The target is a bacterial DUF2695 domain-containing protein.

Target sequence: MAKNNDKAHQRALKNAWKQQQQEAFEADLPMTRPLFQLLFDYLDREVDKKGCDHSLTLTKRLLAERGVENAEAVIAWLNDNGGYCDCEVLFNVEEKFE

Starting nanobody, numbered sequentially along the chain: QVQLQESGGGLVQPGGSLRLSCAASGSIIDDYKMGWYRQAPGKQREPVAISRSENLTLYAEPVKGRFTISRDNAQNKVYLQMNSLKPEDTAVYYCWLRPRDDFRHSWGQGTQVTVSS

All structures and binding effects described here, however plausible, are computed rather than measured.

The first design carries D101G in the binder's CDR3, and computed binding goes up. D101 has no stable contact with the target, and G101 only grazes target Q37 and D41, so the benefit may come from removing a carboxylate near an acidic surface or from freeing the loop backbone. Elsewhere, binder L58 gains packing against target C87, while binder K33 loses its salt bridge to target D44. This design becomes the template, the sequence on which further substitutions are made.

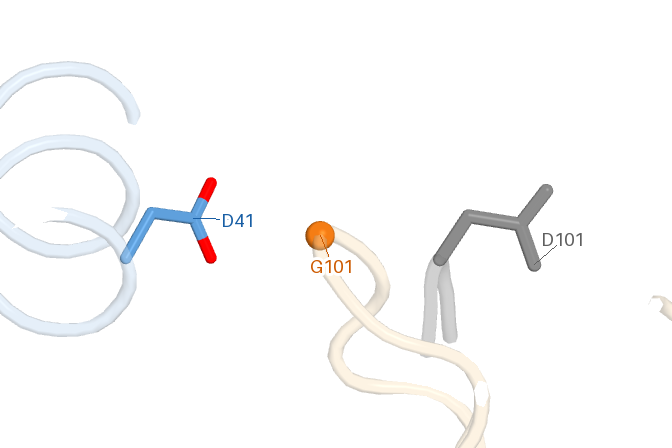
D101G is shown near target D41, with the old side chain in gray, the new one in orange and target residues in blue. Dashes in these pictures mark polar contacts in a single prediction; a bond that most other predictions lack is treated as absent in the text.

R52W, in CDR2, is predicted to be very harmful. In the template, R52 forms salt bridges with target D44 and E94, packs against target L90 and hydrogen-bonds to its backbone. The variant has no reliable bound model; a rigid, uncharged indole may simply fit this space poorly.

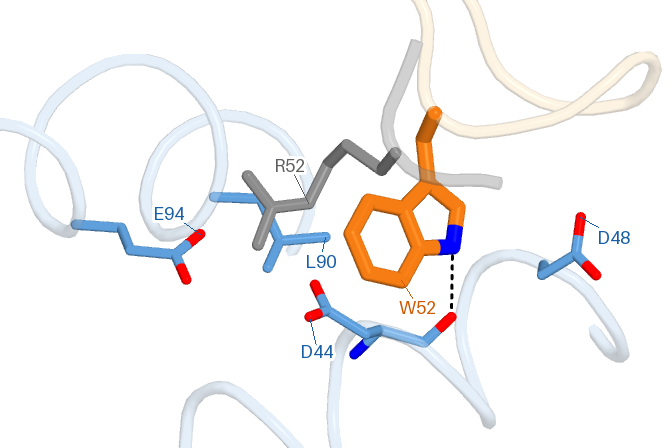
R52W is shown with target D44, D48, L90 and E94.

Combining Y59W in CDR2 with F103V in CDR3 gives a large predicted loss. Y59 lies at the margin of target F91, whereas F103 rests against target Q37, F40 and F97. Valine could be too short to cover that partly aromatic patch, but the complex cannot be modelled with confidence and neither substitution is tested alone.

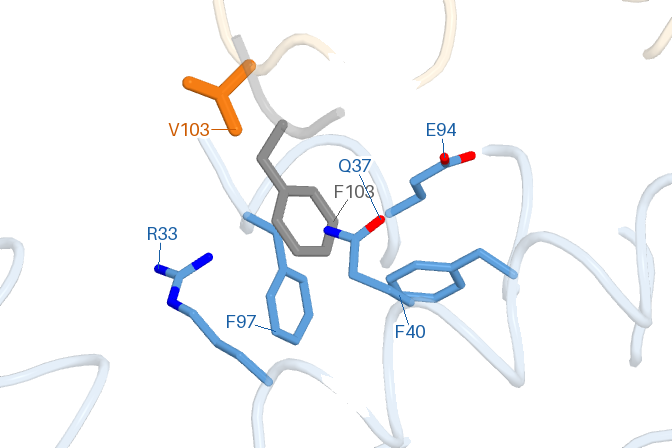
F103V is shown with target R33, Q37, F40, E94 and F97.

The R52N design scores below the template in predicted binding. Asparagine hydrogen-bonds to target D44 but keeps neither arginine's salt bridges nor its contacts with target L90. Binder K33 regains its salt bridge to D44, apparently without making up the difference.

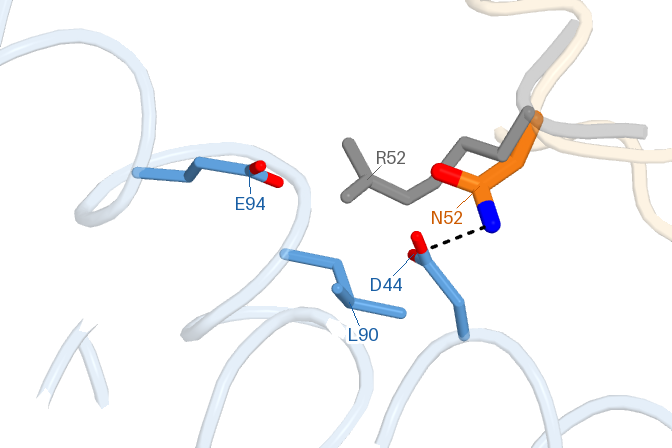
R52N is shown with target D44, L90 and E94.

With S53K in CDR2 and H105Y in CDR3, computed binding goes down sharply. S53 makes only a glancing contact with target D48, while H105 packs against target E98 and hydrogen-bonds to it. No dependable structure emerges for the variant, and the loss cannot be assigned to either substitution.

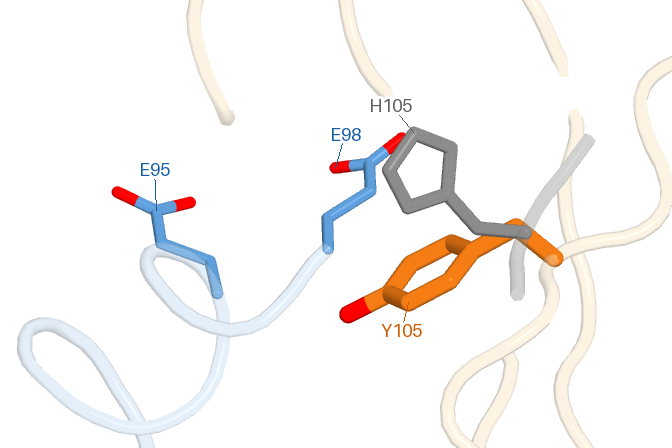
H105Y is shown with target E95 and E98.

L58P, in CDR2, brings a large predicted loss. Leucine here covers a hydrophobic patch formed by target C87, L90 and F91. Proline has less reach and lacks a backbone amide hydrogen, so it may both uncover the patch and distort the binder's strand, although no reliable model is available to show this.

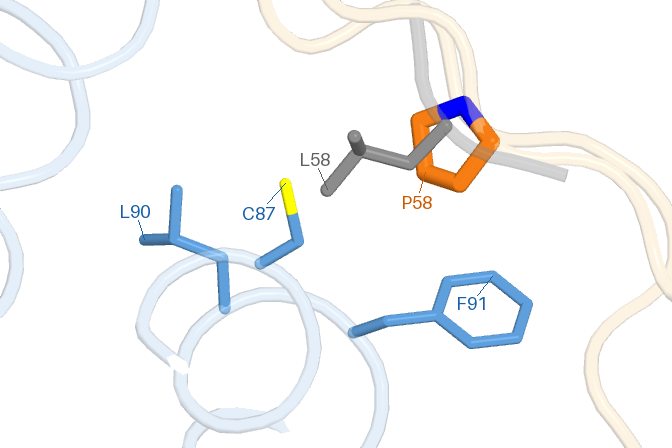
L58P is shown with target C87, L90 and F91.

The adjacent CDR2 substitutions R52I and S53L together give a predicted gain. I52 gives up arginine's salt bridges and hydrogen bond and instead packs against target D44 and L90. L53 lies along target D44, R45 and D48, where serine only brushed D48. Binder K33 recovers its salt bridge to D44, and the backbones of binder N55 and L56 form hydrogen bonds to D48, although binder L58 loses contact with L90.

Charged residues also have methylene groups that a nonpolar side chain can rest on, and a closer fit of CDR2 against this helix may outweigh the lost ion pairs. The credit belongs to the pair, and both substitutions join D101G in the template.

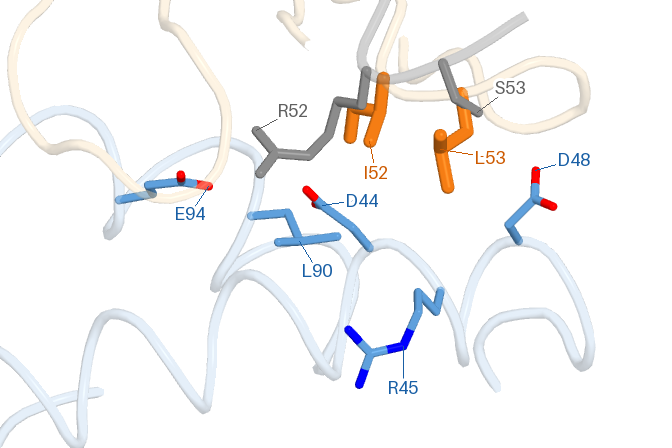
R52I and S53L are shown with target D44, R45, D48, L90 and E94.

N55S, also in CDR2, is predicted to be harmless but no better. Serine hydrogen-bonds to target D48, which N55 reached through its backbone. Binder L56 loses its own backbone bond to D48, and binder L53 no longer packs against target D44. The changes seem to balance, and the template keeps N55.

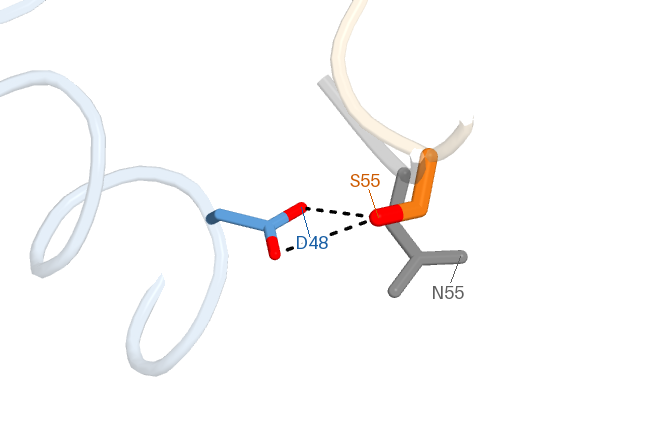
N55S is shown with target D48.

For G101N, computed binding goes down steeply. Glycine has only slight contact with target Q37 and D41, so there is little direct interaction to lose, yet the variant cannot be placed reliably on the target. Because asparagine is neutral, charge alone seems not to explain the preference here; space or backbone geometry may matter.

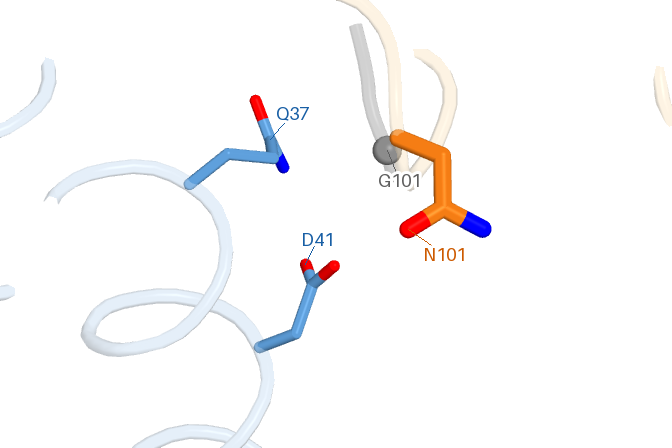
G101N is shown with target Q37 and D41.

The CDR3 substitution R98I scores far below the template in predicted binding. R98 packs against target E94, forms a salt bridge with it, and hydrogen-bonds to the backbones of target E94 and F97. Isoleucine retains only the packing, and binder R100 also loses its salt bridge to target D44. The effect may therefore involve the arrangement of the loop as well as the local contacts.

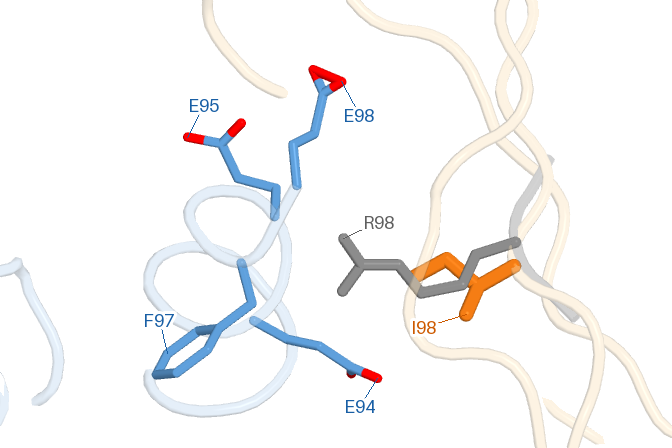
R98I is shown with target E94, E95, F97 and E98.

L53D is predicted to be strongly harmful. It replaces the leucine lying against target D44, R45 and D48 with a short, negatively charged side chain. No trustworthy bound model results, but lost packing and repulsion from the target aspartates are likely causes.

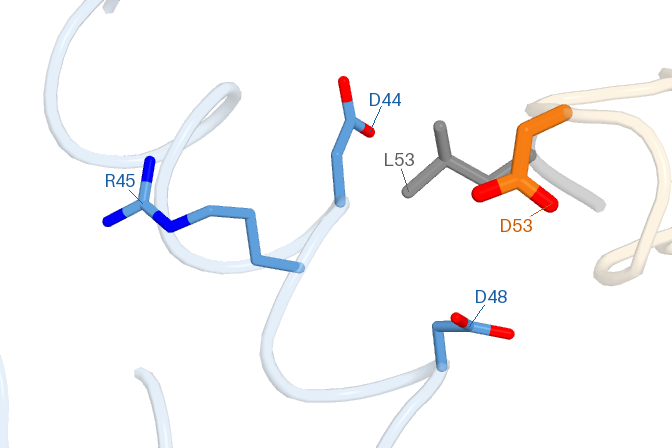
L53D is shown with target D44, R45 and D48.

L58R produces a large predicted loss. In this template, L58 contacts target C87 and F91, and the arginine variant has no well-defined placement. Although the target is acidic nearby, this spot is nonpolar and probably accommodates a charge poorly. Together with L58P, the result suggests a need for a hydrophobic side chain with leucine's reach.

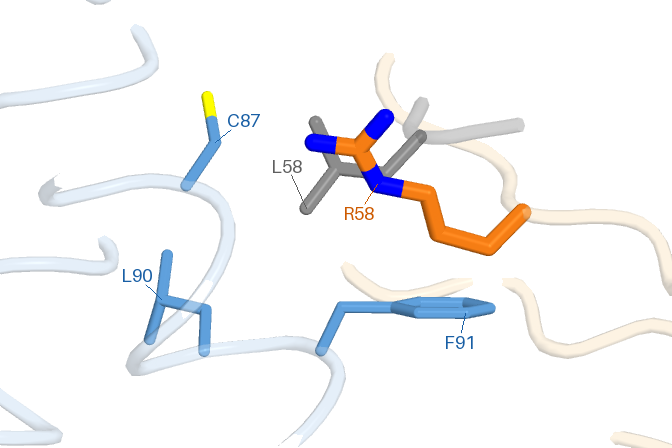
L58R is shown with target C87, L90 and F91.

When G101L is introduced, computed binding goes down markedly. Leucine might in principle extend glycine's slight contact with target Q37 and D41, but no credible complex is obtained. Acidic, neutral polar and hydrophobic residues have now all fared worse than glycine, consistent with a tight space or a turn that favors having no side chain.

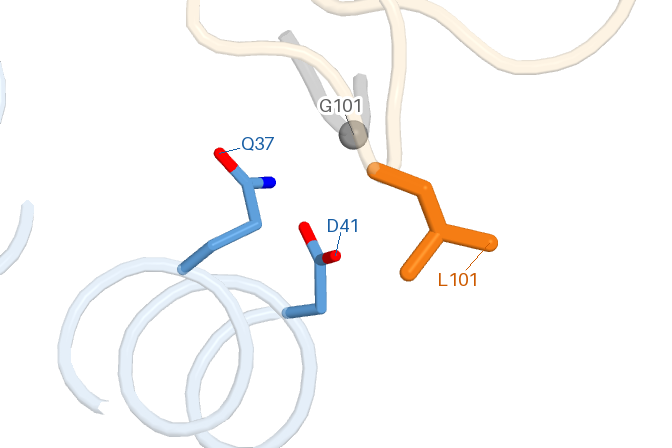
G101L is shown with target Q37 and D41.

I52Q scores well below the template in predicted binding. Isoleucine packs against target D44 and L90, and the glutamine variant yields no reliable structure. A neutral amide offers neither isoleucine's compact nonpolar surface nor arginine's charge, which could account for the weak results with both glutamine and asparagine.

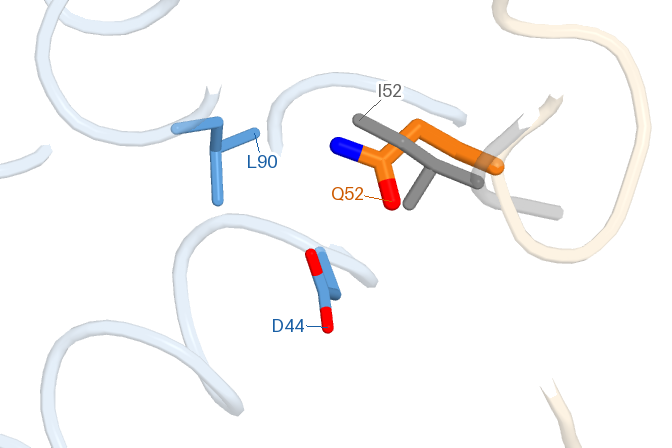
I52Q is shown with target D44 and L90.

R98N leads to a large predicted loss. Asparagine scarcely reaches target E94, and arginine's salt bridge and its hydrogen bonds to the target backbone disappear. Binder H105 gains a hydrogen bond to the backbone of target F97 but stops packing against target E98. In CDR2, L53 loses its packing on target D44 and N55 its backbone bond to target D48, suggesting a shift that spreads across the interface.

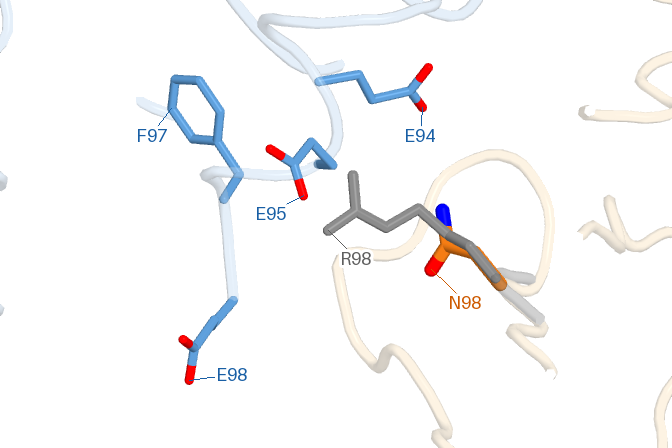
R98N is shown with target E94, E95, F97 and E98.

H105K is predicted to be helpful. Histidine only packs against target E98 in this template, whereas lysine keeps that packing and adds salt bridges to target E95 and E98. A long, flexible side chain with a full positive charge plausibly suits these glutamates better than a mostly neutral ring.

Binder R100 also gains a salt bridge to target D41, and binder L58 regains contact with target L90. Binder R98 loses its hydrogen bond to the backbone of target F97, and binder F103 its packing against target R33. H105K is carried into the template.

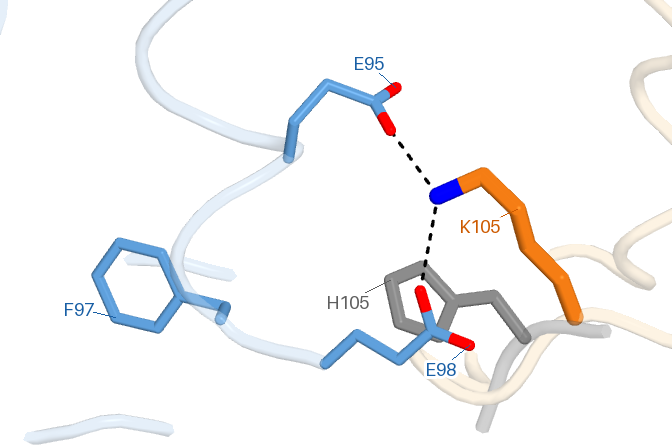
H105K is shown with target E95, F97 and E98.

With L58M and F103M together, computed binding goes down. M58 preserves the contacts with target C87, L90 and F91, and M103 preserves those with target Q37, F40 and F97 while also reaching target F36. Binder K33 adds packing on target D44, and binder N55 packs against and hydrogen-bonds to target D48, but binder R100 loses its salt bridge to target D41. These contacts do not clearly explain the decline. Methionine's flexibility may carry a cost, though the two substitutions cannot be separated.

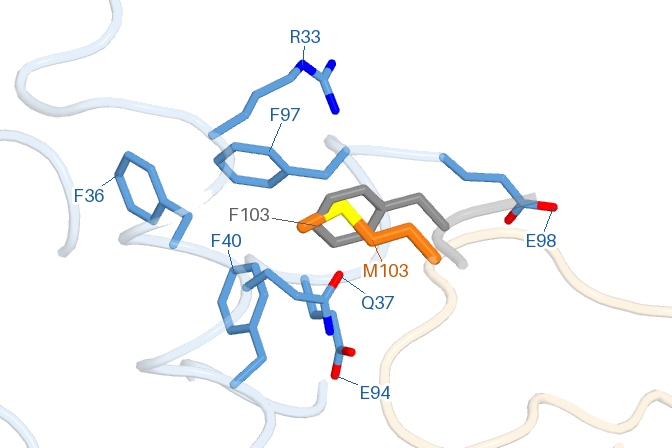
F103M is shown with target R33, F36, Q37, F40, E94, F97 and E98.

R98L is predicted to be roughly neutral. Leucine makes only marginal contact with target E94, giving up arginine's packing and salt bridge, and binder K105 loses its salt bridge to target E95. In exchange, binder K33 packs against target D44 and the backbone of binder E54 hydrogen-bonds to target D48.

The salt bridge from position 98 thus appears dispensable in this setting. Leucine's shape or the presence of K105 could explain the contrast with isoleucine and asparagine, but the contacts do not settle it. The template keeps R98.

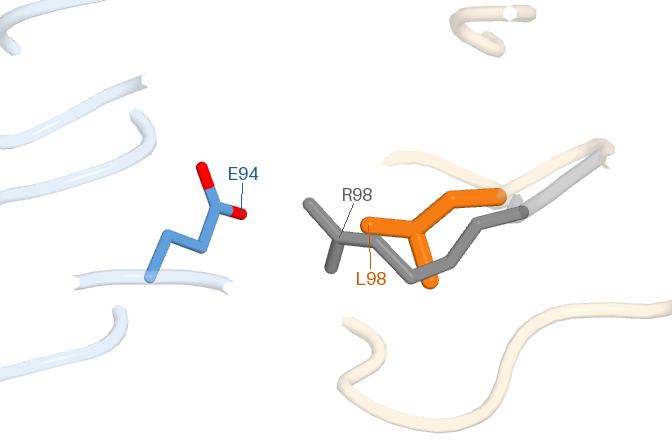
R98L is shown with target E94.

The best design overall carries R52I, S53L, D101G and H105K. It scores far above the starting nanobody in predicted binding, with moderate confidence in the modelled interface.

Final sequence: QVQLQESGGGLVQPGGSLRLSCAASGSIIDDYKMGWYRQAPGKQREPVAISILENLTLYAEPVKGRFTISRDNAQNKVYLQMNSLKPEDTAVYYCWLRPRGDFRKSWGQGTQVTVSS

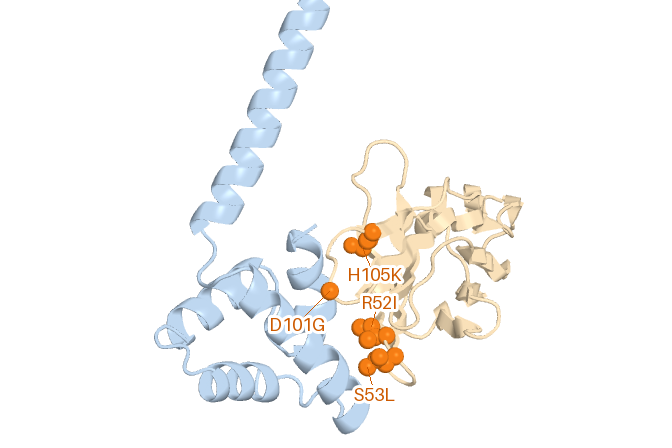
The whole final complex is shown with the target in pale blue, the binder in pale orange and the side chains that differ from the start as orange spheres.

For this largely helical, acidic site, the predictions favor positive charges that reach the carboxylates, combined with well-fitted nonpolar packing. Binder K33 pairs with target D44 and E94, R100 with target D41 and D44, and K105 with target E95 and E98, while binder Y37 hydrogen-bonds to E95. Binder R98 pairs with target E94, though leucine is tolerated there alongside K105.

Among the nonpolar contacts, the models favor leucine at binder position 58 over target C87, L90 and F91, with binder P47, I50 and A60 also meeting F91. Phenylalanine at binder position 103 covers target Q37, F40 and F97, although it was never replaced alone. Isoleucine and leucine at binder positions 52 and 53 are favored as a pair along the helix bearing target D44, R45 and D48, where binder L56 also packs against target V47 and D48. Binder position 101 does best as glycine.

The predictions disfavor tryptophan or a neutral amide at binder position 52, aspartate at 53, proline or arginine at 58, isoleucine or asparagine at 98, and every side chain tried at 101.